# Side-chain changes in a minibinder against a DUF4174 domain-containing protein

The target was a DUF4174 domain-containing protein, with the sequence: MRSALILSITLLYSATAWTYPAYATHYQHRSVIYFAPTNDEHVKQFLLETLINDCELQDRDLITMVVTEDGFTNPVWVKHEFNLSALFDVYDVKPGSHTAVLIGKDGTEKLRWGKQTNWELIKQTIDVMPIRQYEIETRNSPCSA

The starting minibinder had the sequence: QPPPSPSEARRARFFRKAKALFKKNGFSERGIHLLLRLFHRYLANLGEDFDEDDDFDEELALEFIAFLRDGPRPRRFQ

Predicted complex (target, then binder):
Amino acid sequence: MRSALILSITLLYSATAWTYPAYATHYQHRSVIYFAPTNDEHVKQFLLETLINDCELQDRDLITMVVTEDGFTNPVWVKHEFNLSALFDVYDVKPGSHTAVLIGKDGTEKLRWGKQTNWELIKQTIDVMPIRQYEIETRNSPCSA
Amino acid sequence: QPPPSPSEARRARFFRKAKALFKKNGFSERGIHLLLRLFHRYLANLGEDFDEDDDFDEELALEFIAFLRDGPRPRRFQ
């Protein structure tokens, strides 16, 4: 009886941990990190495109970041919390390149590309993931009327 | 929701411990979000030194935090 009661309480806590929302085993967001040498026309174009695609990015829980070798970041708080050269090192970004990466909710890199972003490829890549299929079936799109 | 696989459960436990350590070391919630992605990538880059079966290595996480705050350390000789 004492062991059964203790086990029951432990099992309830363990069961609630297993039934936590998906973000307990995955990050809440997908990410695009756009690396560049400077805040140049390619960076400005990327940022404009994130605004154009804003609803579809939100629908996929996709946040975007820009990091440049000369110290520009979007959002601005990134450069205040992190050494930017460490960010380049972790993602193995060559100096002088424009390199962007798509990171899934499981934290793994899914795509890597250069100057020009193919938003349709990004959406297609996300939309075939099992986690995304579950989201589509269980959540309302913010882009719908 | 389906229950996590064994590797997902290990990752979730690891994530909770890492998040607690990062909060204790002064990272904001938004910073913790980025830091966890970077840590995941950093561990993957270590290759055979990364072992999903090992418990959370706090000393390694503190070294990674120092790397992210201070940048790459100078090499002993170049």
């Amino acid at each position: 009886m004492r062991s059964a009661l203790i086990l029951s309480i432990t099992l309830l806590y363990s069961a609630t941990a297993w039934t936590y929302p998906a973000y307990a085993t995955h990050y809440q967001h997908r990410s695009v990190i756009y690396f560049a040498p400077t805040n140049d026309e390619h960076v400005k174009q990327f940022l404009l495109e994130t605004l154009i695609n804003d609803c579809e990015l939100q629908d996929r829980d996709l946040i975007t970041m820009v990091v440049t070798e000369d110290g520009f970041t979007n959002p601005v708080w990134v450069k205040h919390e992190f050494n930017l050269s460490a960010l380049f090192d972790v993602y193995d970004v060559k100096p002088g390149s424009h390199t962007a990466v798509l990171i899934g909710k499981d934290g793994t890199e899914k795509l890597r590309w250069g100057k020009q972003t193919n938003w349709e490829l990004i959406k297609q890549t996300i939309d075939v993931m099992p986690i995304r299929q579950y989201e589509i079936e269980t959540r309302n799109s913010p882009c719908s009327a | 929701q389906p229950p996590p696989s064994p590797s997902e459960a290990r990752r979730a436990r690891f994530f909770r411990k890492a998040k607690a350590l990062f909060k204790k070391n002064g990272f904001s919630e938004r910073g913790i979000h980025l830091l966890l992605r970077l840590f995941h990538r950093y561990l993957a880059n270590l290759g055979e030194d990364f072992d999903e079966d090992d418990d959370f290595d706090e000393e390694l996480a503190l070294e990674f935090i120092a790397f992210l705050r201070d940048g790459p350390r100078p090499r002993r000789f170049q």

All structures and effects on binding described here are estimates from computational prediction, and none was measured.

## R30P and H33E

The first variant combined R30P and H33E in helix 2 of the binder. R30 had rested against target W77 and formed a salt bridge with E81, whereas H33 had only grazed target Y27, Q28 and H29. The mutant showed greatly enhanced predicted binding and became the parent, the design on which further changes were made.

P30 kept the W77 contact without the salt bridge. E33 packed against target Y27 and H29 and hydrogen-bonded to the H29 side chain and the backbone of Q28 and H29, while binder F64 gained contact with target V90. The glutamate plausibly anchored the target loop, although neither change was tested alone.

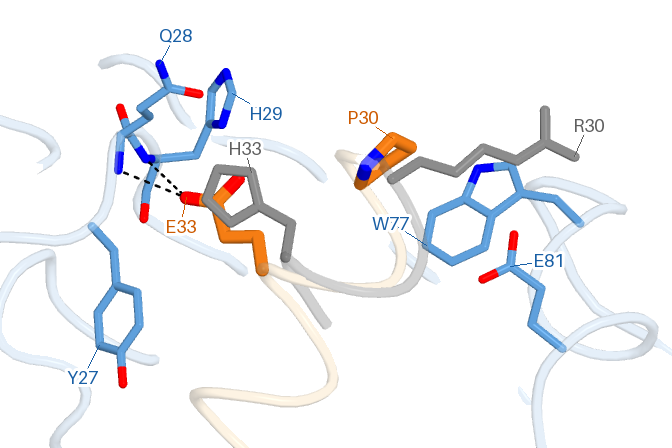
R30P and H33E beside target Y27, Q28, H29, W77 and E81, with old side chains in gray, new ones in orange and target residues in blue. Dashes in these pictures mark polar contacts in a single prediction; the text follows the consensus of the predictions, so the two can differ.

## F64A

F64A removed a helix 3 aromatic ring that had lain against target V90. With F64A in place, the target was predicted to be engaged better than by the parent, and the change was kept. A64 made no persistent contact, and binder L38 and L68 lost some packing, so the contacts did not explain the gain.

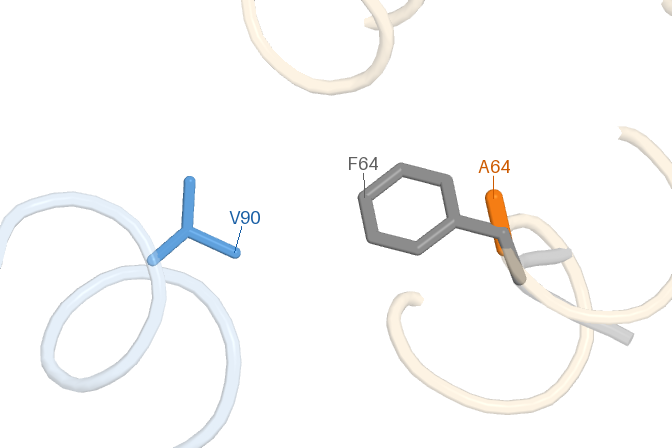
F64A beside target V90.

## R41V, L68K and R69Y

This variant joined R41V in helix 2 with L68K and R69Y in helix 3. R41 had packed against target V90 and Y91, hydrogen-bonded to the V90 backbone and paired with E109. L68 had shared a backbone hydrogen bond with target N83, and R69 had brushed E81 and N83. Predicted affinity following these changes turned out far lower, and the binder could not be placed reliably. Losing the R41 interactions was a plausible cause, though not an isolated one.

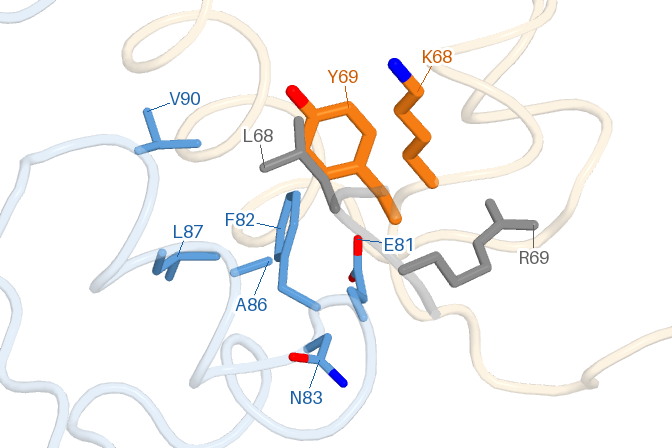
L68K and R69Y overlaid on the parent's pose, near target E81, F82, N83 and V90.

## P2R and G71N

P2R and G71N altered two binder loops, where P2 had lacked any lasting contact and G71 had skimmed target N83. It seemed from the prediction that the pair left affinity far lower. No dependable binding arrangement emerged, which the sparse original contacts could not account for.

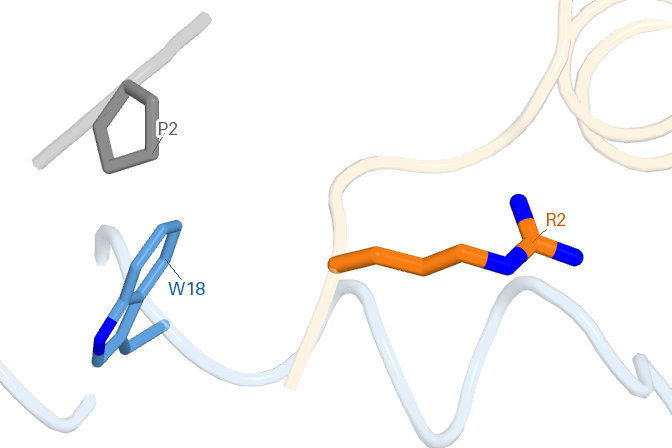
P2R overlaid on the parent's pose, near target W18.

## R37P

R37P replaced a helix 2 arginine that had packed against target Y27, S31 and I103 and hydrogen-bonded to S31 and the H29 backbone. Under R37P, computed binding was far worse. P37 reached only Y27, and binder E33 lost its bond to the target H29 side chain. Proline probably lacked the necessary reach and, having no backbone amide hydrogen, may also have disturbed the helix.

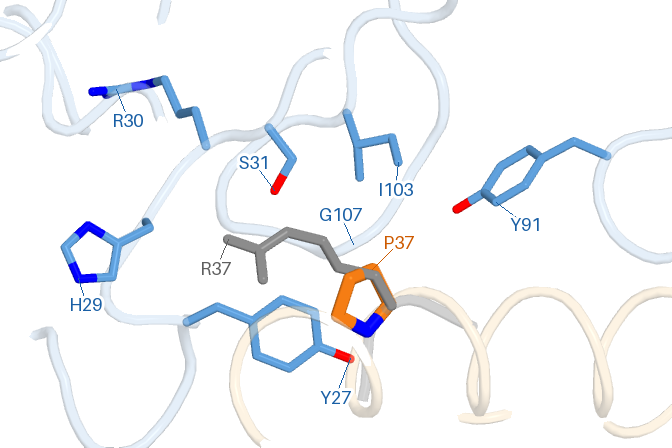
R37P among target Y27, H29, S31 and I103.

## L34K and R75F

L34K was paired with R75F. In helix 2, L34 had nestled among target M65, W77, V78 and F82, while the loop residue R75 had formed a salt bridge with target D89. The mutant's predicted binding was greatly diminished. The binder adopted a different pose, with K34 meeting target I52 and D54 and F75 making no stable contact. A charge was probably unwelcome in the hydrophobic patch, although the lost salt bridge may have contributed.

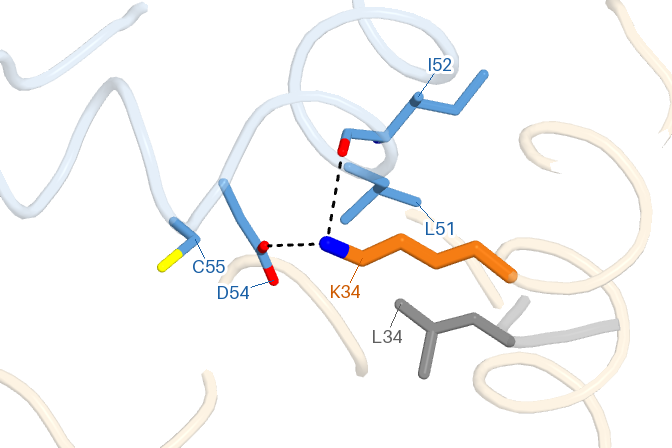
L34K near target L51, I52, D54 and C55, with the parent overlaid on the new pose.

## F27L and R75L

F27L and R75L put leucine at two binder loop positions. F27 had leaned on target E81 and F82, and R75 had paired with target D89. With both in place, the target was engaged worse than by the parent in the prediction. L27 retained E81 but lost F82, and L75 made no lasting contact. Either the missing aromatic packing or the missing charge pair could have been responsible.

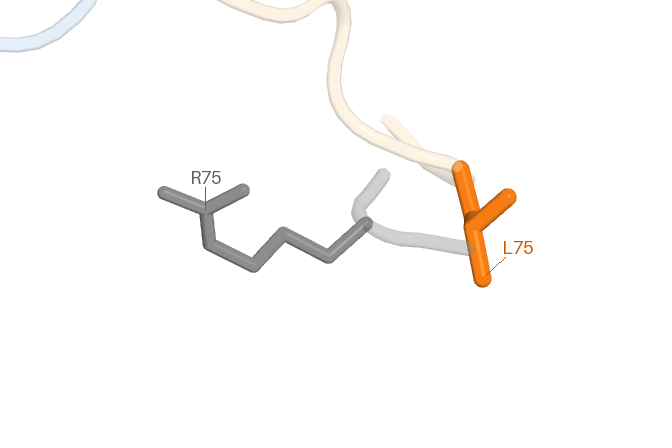
R75L, with the parent overlaid on the new pose.

## Y42W

Y42W enlarged a helix 2 residue that had only brushed target V90. Computed affinity following Y42W turned out essentially unchanged, and the parent was retained. Tryptophan touched V90 just as lightly, suggesting a peripheral position where a larger ring added little.

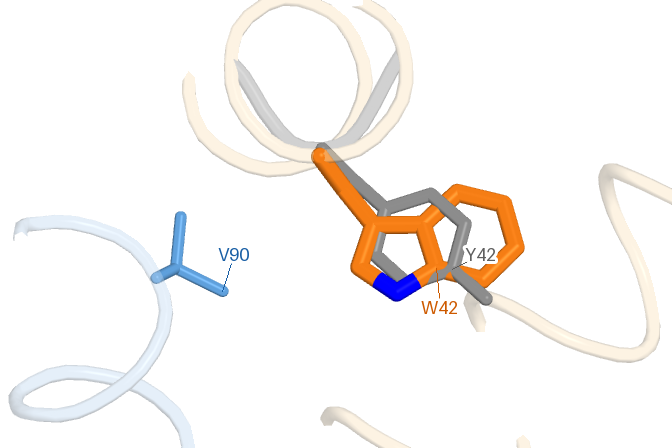
Y42W beside target V90.

## Q1K and L35W

Q1K changed the binder's N-terminal residue, which had no persistent contact, and L35W changed a helix 2 leucine lying against target F82. The pair appeared to leave predicted affinity far lower. K1 remained unengaged and W35 still met F82, but the pose shifted, perhaps to accommodate the bulky indole.

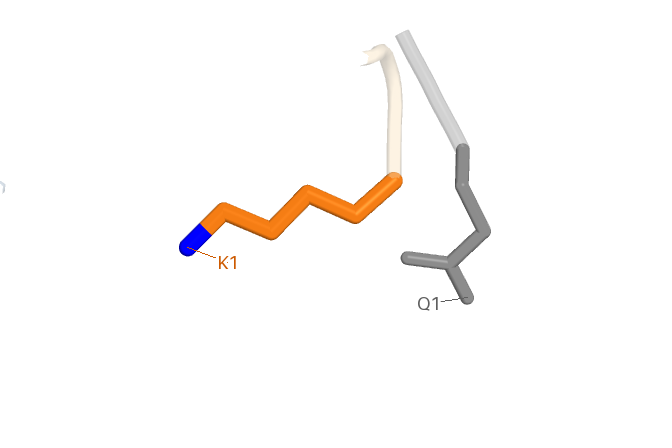
Q1K, with the parent overlaid on the new pose.

## L68I

L68I altered the helix 3 residue whose backbone had hydrogen-bonded to that of target N83. Under L68I, modelled binding was far worse. The bond survived, I68 gained packing against target F82, and binder L38 reached target V90, so the contacts offered no explanation. The β-branched isoleucine may have suited the helix poorly.

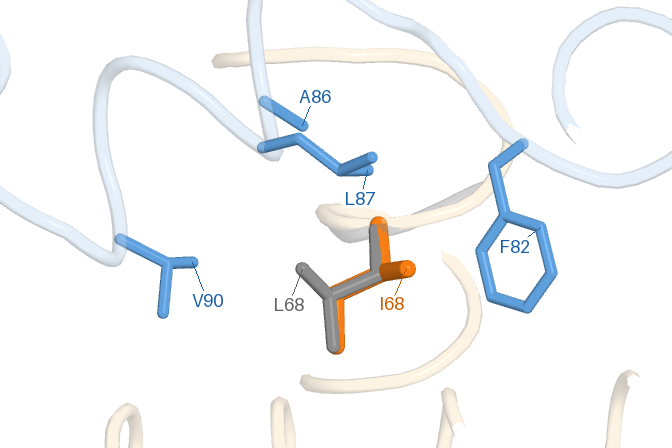
L68I near target F82, A86, L87 and V90.

## P72L

P72L replaced a binder loop proline that had grazed target N83, S85 and A86. The mutant showed enhanced predicted binding and became the parent. L72 had no regular partner on the target, but binder L68 now packed against target V90. Releasing the proline's backbone constraint may have let the neighbouring helix settle.

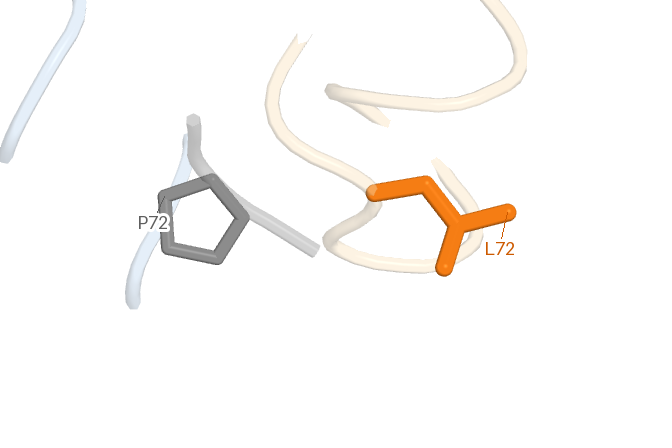
P72L, with the previous parent overlaid on the new pose.

## L68F

L68F introduced a ring where leucine had touched target V90 and bonded to the N83 backbone. With L68F in place, the target was predicted to be engaged about as well as by the parent, which was retained. F68 kept both interactions and added target A86, but binder F67 lost V90, so the packing changes may have cancelled.

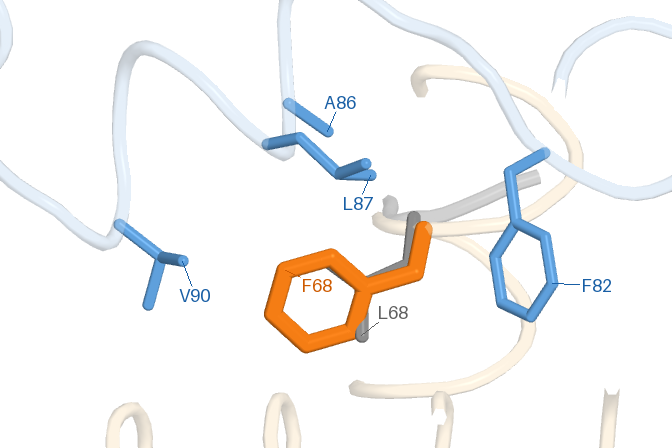
L68F near target F82, A86, L87 and V90.

## R37K

R37K substituted lysine for the helix 2 arginine contacting target Y27, H29, S31 and I103. Expected affinity following R37K turned out about the same, and arginine stayed. Lysine reproduced both the packing and the hydrogen bonds. Taken with R37P, this suggested that a long, helix-compatible, positively charged side chain sufficed.

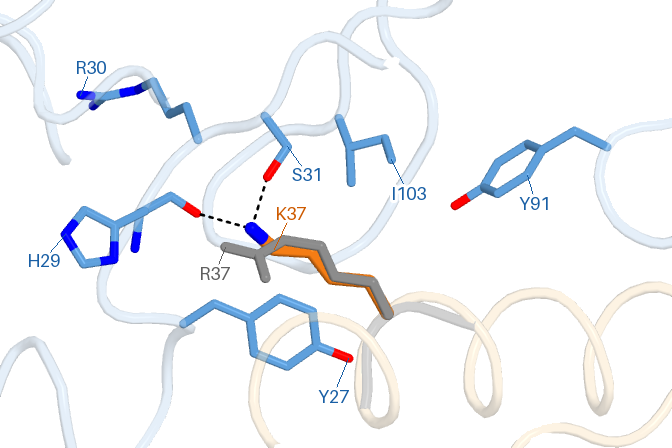
R37K among target Y27, H29, S31 and I103.

## L35F, D70P and R73N

This variant combined L35F in helix 2, D70P in helix 3 and R73N in the following loop. L35 had rested on target F82, D70 had skimmed target N83, and R73 had formed a salt bridge with target D89. It seemed that these changes left computed affinity far lower.

The pose shifted, with F35 still on F82, P70 against target E81 and F82, and N73 disengaged. Binder F67 and L68 lost target V90, and R69 lost a backbone bond to target N83. Displacement of helix 3 was a likely cause, but could not be assigned to one change.

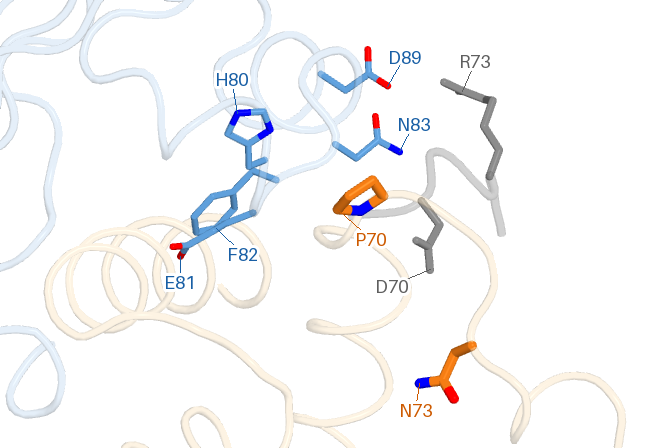
D70P and R73N near target E81, F82, N83 and D89.

## L34V, H40K and D51N

L34V and H40K in helix 2 accompanied the loop change D51N. L34 had contacted target M65, W77, V78 and F82, H40 had touched target G107, and D51 had lacked a stable partner. Under these changes, predicted binding was better, and all three were carried forward.

V34 kept M65 and F82, while K40 packed against target Y27 and G107 and hydrogen-bonded to the D106 backbone. Binder E52 also engaged Y27, although binder L36 and R37 lost hydrogen bonds to target Y27 and S31, respectively. Lysine's reach toward a backbone carbonyl may have helped, but its contribution was not separated from the others.

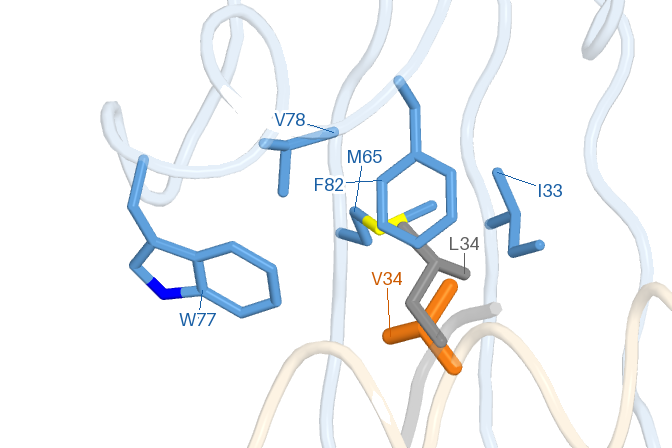
L34V among target I33, M65, W77, V78 and F82.

## F27R and R41G

F27R replaced the loop ring lying against target E81 and F82, and R41G removed the helix 2 side chain contacting target V90, Y91 and E109. The mutant's modelled binding was greatly diminished, and no trustworthy pose was found. This echoed the variant containing R41V and pointed to a need for R41, though both carried other changes.

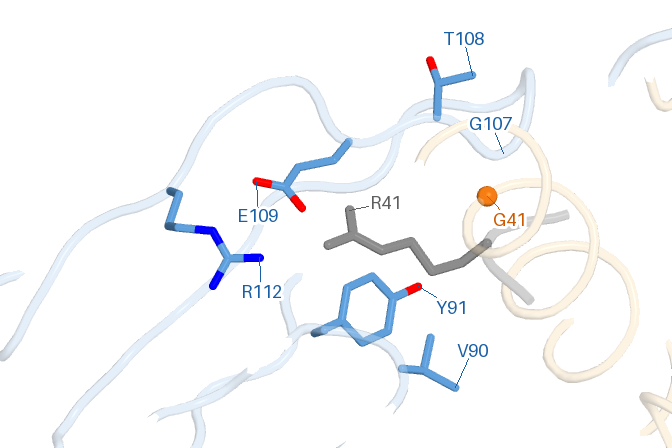
R41G near target V90, Y91, E109 and R112.

## L68F alongside V34, K40 and N51

L68F was also made in the updated parent, where L68 still touched target V90 and bonded to the N83 backbone. With it in place, predicted engagement roughly matched the parent's, and leucine was retained. F68 again added target A86 while binder F67 lost V90, consistent with an even exchange of packing.

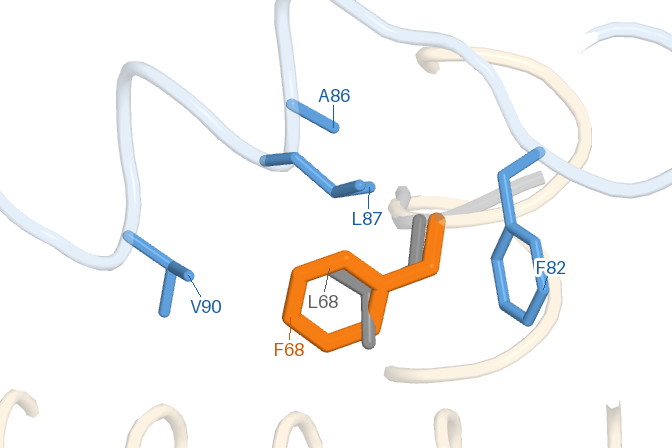
L68F beside target F82, A86, L87 and V90.

## What the predictions favored

The best design carried R30P, H33E, L34V, H40K, D51N, F64A and P72L. It had a confidently modelled interface and was predicted to bind far better than the starting design.

Its sequence was: QPPPSPSEARRARFFRKAKALFKKNGFSEPGIEVLLRLFKRYLANLGEDFNEDDDFDEELALEAIAFLRDGLRPRRFQ

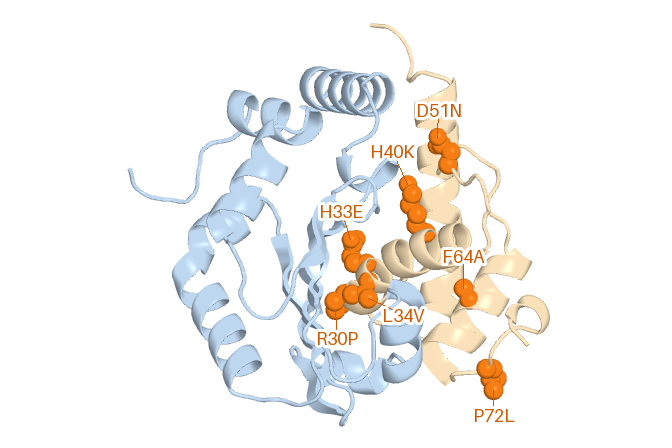
The final complex, with the target in pale blue, the binder in pale orange and side chains differing from the start as orange spheres.

The predictions favored an interface carried mainly by binder helix 2. Modest aliphatic residues at 34, 35 and 38, supported by F27, covered the hydrophobic surface around target F82. Long basic side chains bordered them: arginine or lysine at 37 toward target Y27, S31 and I103, lysine at 40 toward D106, and arginine at 41 toward V90, Y91 and E109. Proline at 30 and glutamate at 33 were favored as a pair.

In helix 3 and the following loop, the preferred arrangement placed binder F67 and leucine or phenylalanine at 68 near target A86 and V90, with backbone bonding to N83 and an arginine facing D89. Alanine at 64 and leucine at 72 improved predicted binding without lasting contacts of their own.

The clearest changes to avoid were proline at 37 and isoleucine at 68. Less certainly, because they came in combinations, the predictions also disfavored lysine at 34, aromatic bulk at 35, and the loss of binder F27, R41 or the arginines at 73 and 75.